# Fitting a nanobody to ribosomal protein bS6

The surface covered by this nanobody runs across a sheet of strands, over neighbouring loops and onto a helix near the target's C-terminus, mixing greasy side chains with charged ones. The target is bS6, a small ribosomal subunit protein from Ehrlichia ruminantium.

Target: MPLYEFTFIAQQGLTQYELEGLVKGLSSLLTKNGAELLKYEYWGLLDFAYAIDKMNKGHYCMMYIRSSSTSMDEFKRKVRLNEDVLRFLCLKRDKLPEGDSLMVQASQA

Starting nanobody: QVQLVESGGGLVQPGGSLRLSCAASRSISNIYLAGWYRQAPGKERESVASHIGGSAKGYADSVKGRFTISRDNAKNTVYLQMNSLKPEDTAVYYCTTRDVMRGGESWGQGTQVTVSS

Computed backbone of the complex, before any changes:
Amino acid sequence: MPLYEFTFIAQQGLTQYELEGLVKGLSSLLTKNGAELLKYEYWGLLDFAYAIDKMNKGHYCMMYIRSSSTSMDEFKRKVRLNEDVLRFLCLKRDKLPEGDSLMVQASQA
Amino acid sequence: QVQLVESGGGLVQPGGSLRLSCAASRSISNIYLAGWYRQAPGKERESVASHIGGSAKGYADSVKGRFTISRDNAKNTVYLQMNSLKPEDTAVYYCTTRDVMRGGESWGQGTQVTVSS
């Protein structure tokens, strides 16, 4: 099955508890359709390079997902309806990277 | 469809400096991630530096303190300042961007950096 890097930005007003709930909800949605969440990284509450809906920060989150393209399309459709997710980007990947990405390091600067 | 063109590579002696530029064909002000990757012959492509959101930056451990990523939105350009270069920095360096508004990832064709005495 294909591998996807799914990055999303959640609205800045979510508490830690609410963000964890969002992530668990998205993970549940994946497994219901036979997809598998392989890796999750939280990149932090980071400034935008530009304003999104008059906000200047967002929670940057990344998932590596093994899924059929059909299941991934359905996942994206449902994520698009979620009011707490401002933006997302889904990229097909050849392999799961080892270790933490530079984006985890960037969130600590 | 952002086109990215890298420049500024070349041959330099160990300890030298180079500044790589990545010119974008469109405004980069909406890009949430800009980055530099490198690939040496026979090796996998590796991430070197990332610029995320407005100001957050990350670097591979092998280049921390020597390389600096920056961006100039007015010039639609991303830079990599490379100081104290070592032979192990020899690679083709690729610029990449991710844009959530247009939905995509773009890569340049690469610029060769060779560090040799």
């Amino acid at each position: 099955m294909p591998l996807y890097e799914f990055t999303f930005i959640a609205q800045q007003g979510l508490t830690q508890y609410e963000l964890e709930g969002l992530v668990k909800g998205l993970s549940s949605l994946l497994t219901k359709n036979g997809a598998e969440l392989l890796k999750y990284e939280y990149w932090g509450l980071l400034d935008f390079a530009y304003a999104i809906d008059k906000m200047n920060k967002g929670h940057y989150c990344m998932m590596y997902i093994r899924s059929s393209s059909t299941s991934m399309d359905e996942f994206k459709r449902k994520v698009r309806l979620n009011e707490d997710v401002l933006r997302f980007l889904c990229l097909k990947r050849d392999k799961l990277p080892e270790g933490d990405s530079l984006m985890v390091q960037a969130s600590q600067a | 469809q952002v086109q990215l063109v890298e420049s500024g590579g070349g041959l330099v002696q160990p300890g030298g400096s180079l500044r790589l530029s990545c010119a974008a064909s469109r405004s980069i002000s909406n890009i949430y991630l800009a980055g530099w990757y490198r690939q040496a012959p026979g090796k996998e492509r590796e991430s070197v530096a990332s610029h995320i959101g407005g100001s957050a930056k990350g670097y591979a451990d092998s280049v921390k303190g020597r390389f600096t990523i920056s961006r100039d939105n007015a010039k639609n350009t991303v830079y990599l300042q490379m100081n104290s270069l070592k032979p192990e920095d020899t690679a083709v360096y690729y610029c990449t961007t991710r844009d959530v508004m247009r939905g995509g990832e773009s890569w340049g064709q690469g610029t060769q950096v060779t560090v040799s005495s």

The structures here are modelled, so every effect on binding is a prediction, not a measurement. Numbering runs sequentially along each chain, without an antibody scheme. Each mutant changes the binder and is compared with the baseline, the best design so far.

## E to F at position 105

Might this mutant be expected to bind more poorly?

Result: Yes, much more poorly. In CDR3, E105 lies against target L91 and forms a salt bridge with target R93. Phenylalanine cannot pair with that charge, and the model finds no reliable docking.

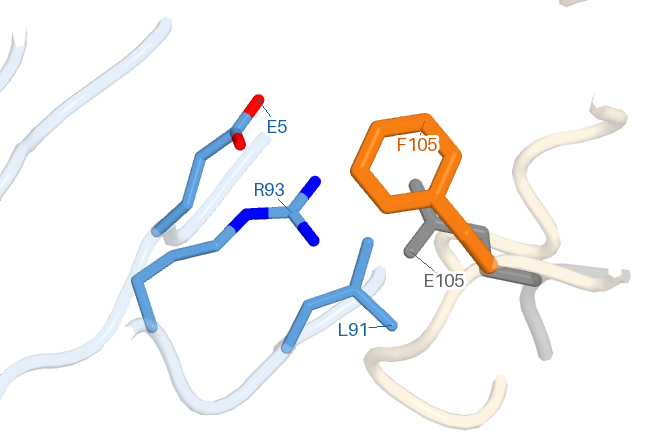
E to F at position 105, overlaid on the earlier pose near target E5, L91 and R93, with the old side chain gray, the new orange and the target blue. Dashes in these pictures mark polar contacts in a single prediction; some don't hold up in repeat predictions, and the text doesn't count them.

## E to D at position 105

Does aspartate give the target a stronger partner?

Result: No, a far weaker one is predicted. The charge survives, yet the binder's placement becomes uncertain. Aspartate is one carbon shorter, so reach probably matters too.

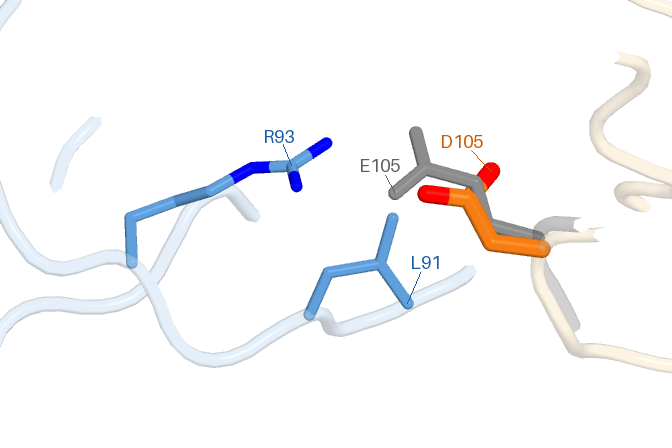
E to D at position 105, beside target L91 and R93.

## G to W at position 53

Stronger or weaker with tryptophan here?

Result: Much weaker, by prediction. G53 in CDR2 only grazes target D47, F48, A49 and Y60. The mutant has no convincing fit, perhaps because a large ring lacks room.

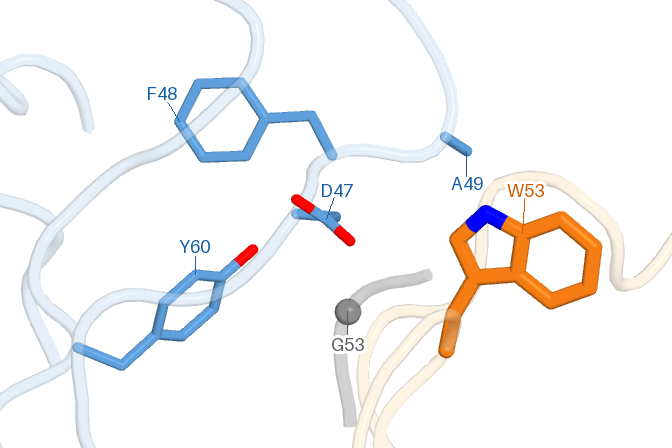
G to W at position 53, near target D47, F48, A49 and Y60.

## S to R at position 29, M to L at position 101

True or false: this pair weakens binding.

Result: False; predicted binding barely shifts. Either residue at CDR1 position 29 just brushes target A49 and Y50, while leucine in CDR3 rests on target R87 as methionine does. The baseline stays.

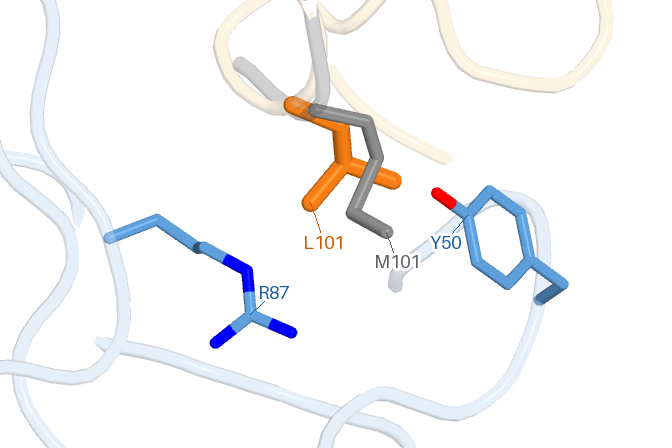
M to L at position 101, with target Y50 and R87.

## S to V at position 50

Would valine make the binder better?

Result: Probably, yes. Serine in CDR2 hardly reaches L102 and M103 on the target's helix, whereas valine packs against both, plausibly a better match for their greasy side chains. Binder L33 also gains target W43, while binder I52 loses target Y60. V50 joins the baseline.

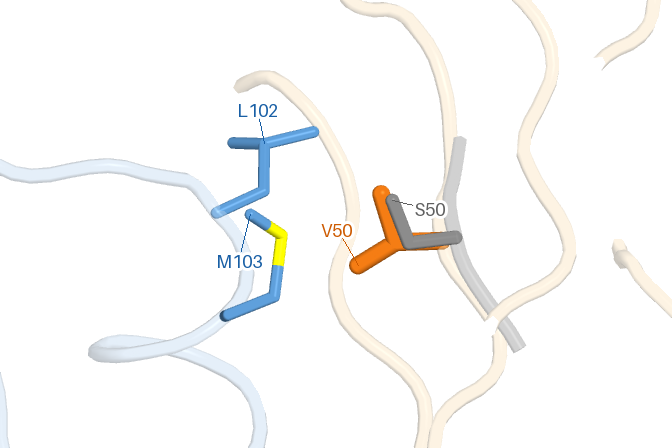
S to V at position 50, beside target L102 and M103.

## E to Y at position 105

What happens to binding with tyrosine here?

Result: It is predicted to get far weaker, and no dependable complex emerges. A hydroxyl seems to be no substitute for glutamate's charge opposite target R93.

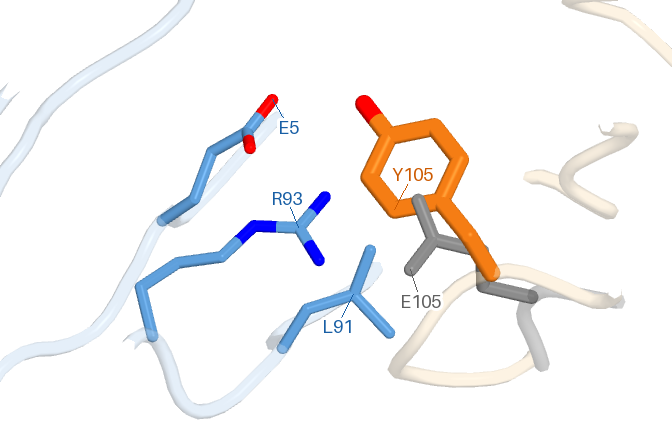
E to Y at position 105, overlaid on the earlier pose near target E5, L91 and R93.

## G to W at position 54, R to H at position 98

Might this mutant be expected to bind more poorly?

Result: Yes, far more poorly, with its docking unresolved. In the baseline, G54 makes a backbone hydrogen bond with target D47, and CDR3's R98 pairs with target E5 while touching L89 and L91. Either added bulk or lost charge could be responsible.

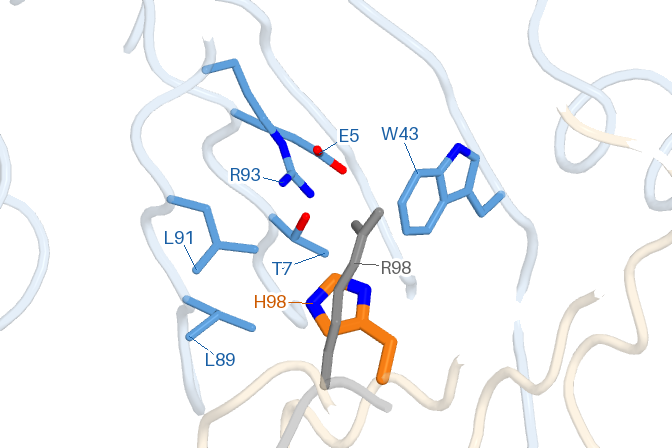
R to H at position 98, among target E5, T7, W43, L89, L91 and R93.

## G to H at position 58, R to W at position 98

Does this pair give the target a stronger partner?

Result: No, a much weaker one is expected, and the model cannot place it reliably. Tryptophan gives up the salt bridge to target E5. But histidine could also crowd the target's helix, which CDR2's G58 only skims, so the cause is unsettled.

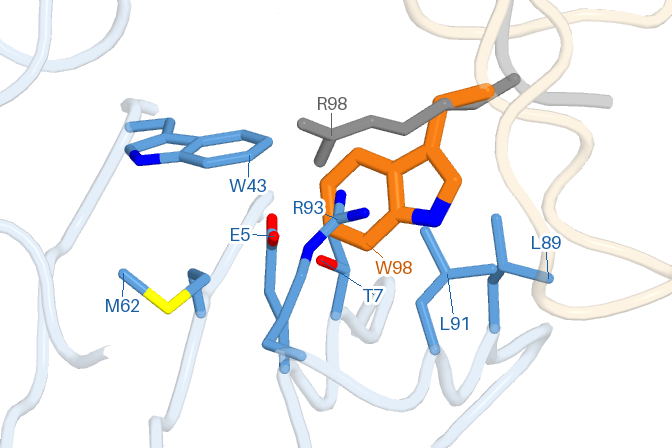
R to W at position 98, overlaid on the earlier pose near target E5, W43, L89, L91 and R93.

## I to L at position 52, A to N at position 56

Stronger or weaker with these two CDR2 changes?

Result: Stronger, in the model. Leucine keeps isoleucine's contacts with target L46, M103 and A106 and adds W43 and S107. Where alanine barely meets the target, asparagine packs on A106 and hydrogen-bonds to its backbone.

Elsewhere, binder V100 and M101 pick up target I9 and I52 respectively, while some contacts go, including the backbone bond to target D47. Neither change can take sole credit, and both enter the baseline.

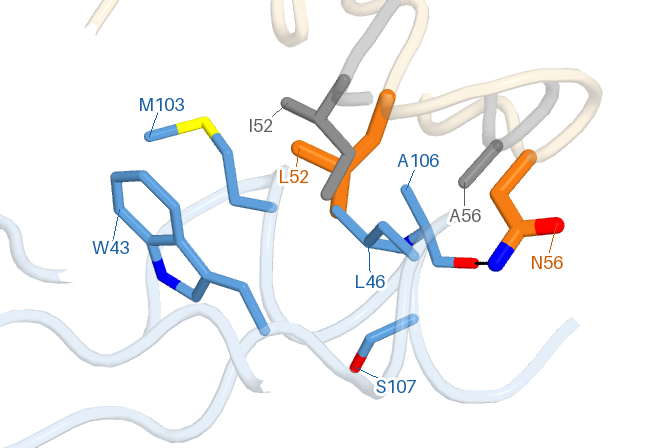
I to L at position 52 and A to N at position 56, with target W43, L46, M103, A106 and S107.

## N to L at position 30

True or false: leucine weakens binding.

Result: False; predicted binding is about the same. This CDR1 position still lies against target A49 and Y50 but loses a hydrogen bond to Y50, which therefore looks dispensable. Other contacts reshuffle, and N30 stays.

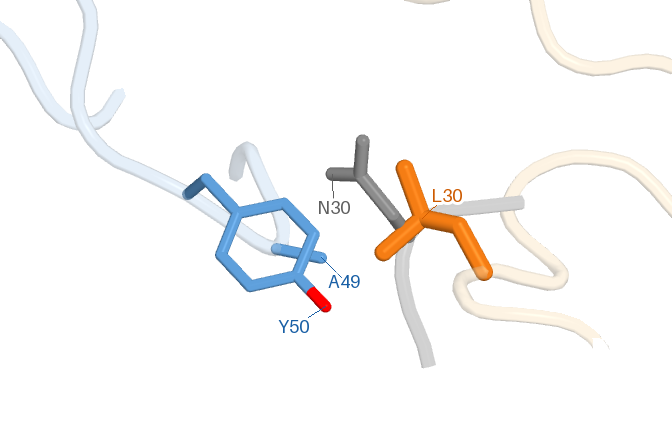
N to L at position 30, beside target A49 and Y50.

## Y to F at position 32

Would phenylalanine make the binder better?

Result: Probably not; it looks unchanged. The CDR1 ring loses target T7 but keeps W43 and Y60, suggesting that the hydroxyl adds little. Y32 stays.

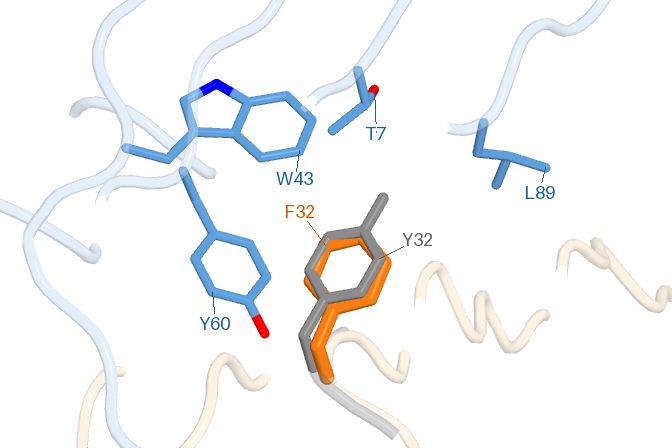
Y to F at position 32, among target T7, W43, Y60 and L89.

## G to Q at position 54

What happens to binding with glutamine here?

Result: It is predicted to improve. G54 has no lasting contact in this baseline, whereas glutamine settles against target D47 and A49, probably adding useful surface. Binder Y32 regains target L89. N56 loses its hydrogen bond to target A106, so that bond seems inessential. Q54 joins the baseline.

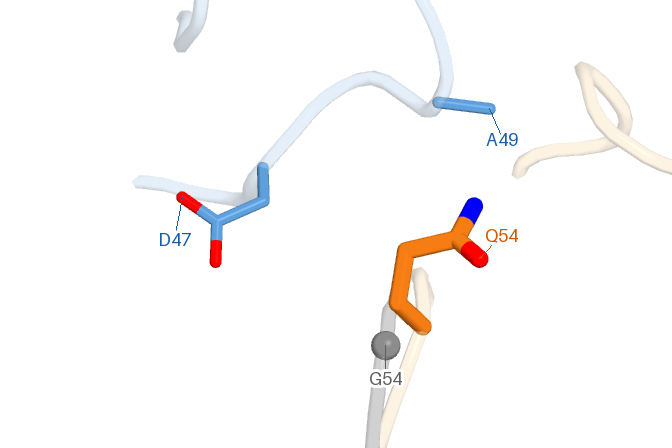
G to Q at position 54, beside target D47 and A49.

## L to F at position 52, G to R at position 58

Might this mutant be expected to bind more poorly?

Result: Yes, much more poorly. Arginine adds hydrogen bonds to the backbone of target L102 and V104, but phenylalanine loses W43, A106 and S107. Binder N56 and Y59 also lose their hold on the helix. Either larger side chain may be prying the surfaces apart.

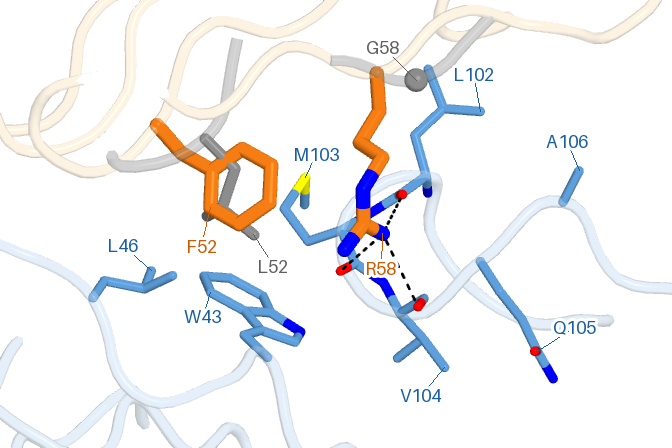
L to F at position 52 and G to R at position 58, with target W43, L46 and L102 through A106.

## L to A at position 52

Does alanine give the target a stronger partner?

Result: No, a weaker one is predicted. Of leucine's contacts, only target M103 remains, and binder Y32 loses target L89. Alanine is probably too small to bridge the target's sheet and helix.

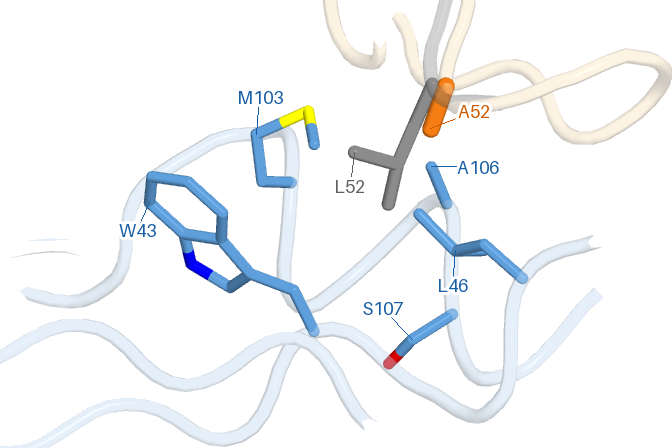
L to A at position 52, among target W43, L46, M103, A106 and S107.

## N to P at position 56

Stronger or weaker with proline here?

Result: Weaker, according to the model. Both residues touch target A106, so the contacts do not explain it. Proline's rigid backbone may suit this loop poorly.

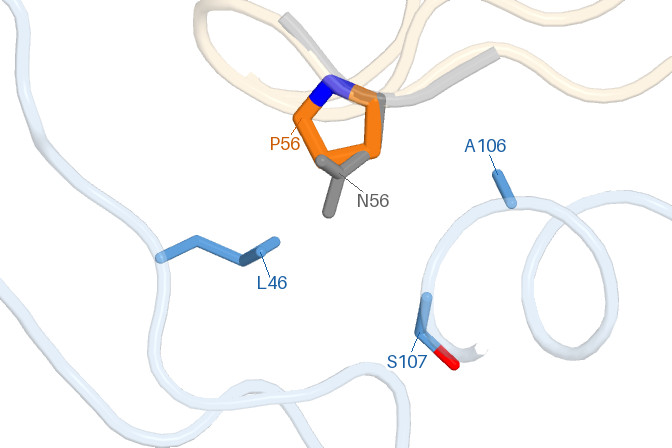
N to P at position 56, near target L46, A106 and S107.

## V to S at position 50, L to A at position 52

True or false: this pair weakens binding.

Result: True; predicted binding becomes far weaker. Serine still touches target L102 and M103, but alanine meets only M103 and Y60. Binder N56 and Y59 release the helix, and binder Y32 shifts toward target I9 and C61. The drop exceeds that with alanine alone, which supports valine's value.

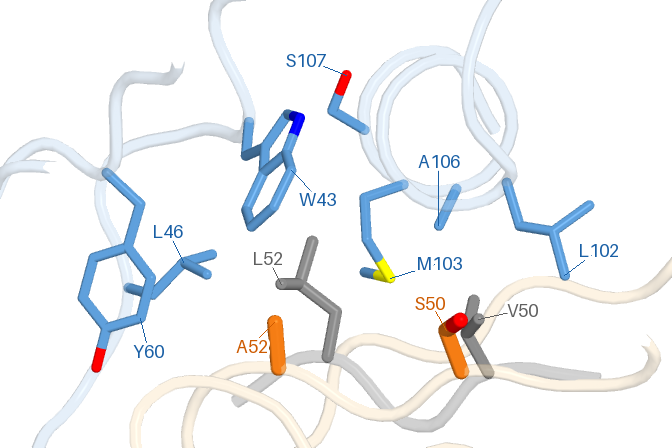
V to S at position 50 and L to A at position 52, with target W43, L46, Y60, L102, M103, A106 and S107.

## N to W at position 30, G to W at position 58

Would two tryptophans make the binder better?

Result: Probably not; it looks far worse. W30 adds target I52, and W58 presses on target L102, M103 and A106. However, binder L52 loses A106 and S107, and N56 loses A106. The new contacts seem to displace better ones, though neither change is tested alone.

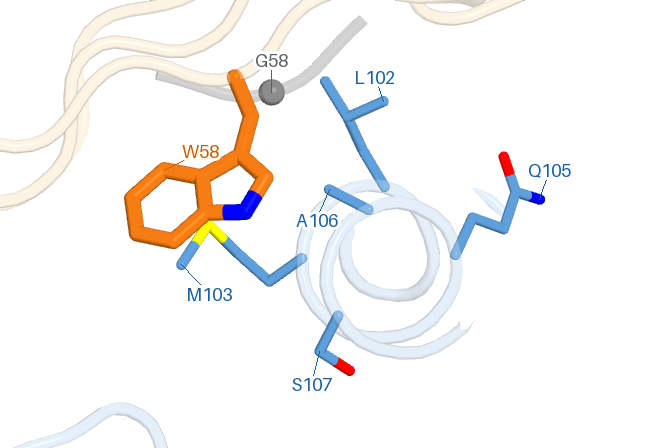
G to W at position 58, beside target L102, M103, Q105, A106 and S107.

## The final design

The best design carries S to V at position 50, I to L at position 52, G to Q at position 54 and A to N at position 56, all in CDR2. It is predicted to bind far better than the start, with a confidently modelled interface.

Final nanobody: QVQLVESGGGLVQPGGSLRLSCAASRSISNIYLAGWYRQAPGKERESVAVHLGQSNKGYADSVKGRFTISRDNAKNTVYLQMNSLKPEDTAVYYCTTRDVMRGGESWGQGTQVTVSS

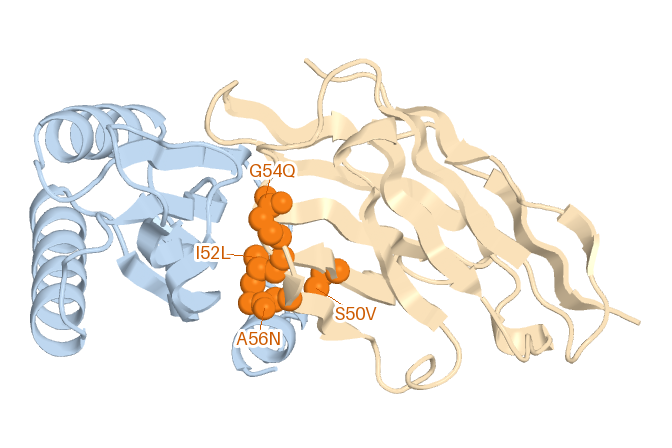
The final complex, with the target pale blue, the binder pale orange and the changed side chains as orange spheres.

## What this target wants

The predictions favor medium-sized hydrophobic side chains facing the target's helix: binder V50 against L102 and M103, and binder L52 reaching from W43 and L46 to M103, A106 and S107. Around them, they favor glutamine over glycine at binder position 54, asparagine over proline at 56, and either tyrosine or phenylalanine at 32.

On the charged side, they favor glutamate at binder position 105, opposite target R93; even aspartate fares far worse. Binder R98, opposite target E5, also looks worth keeping, though it is only replaced alongside other changes.

The models argue against shrinking binder position 52 or putting tryptophan at 53. Bulk at 58 is suspect too, although it is never tested alone. Across these mutants, a new contact is a poor guide unless the existing fit against the helix survives.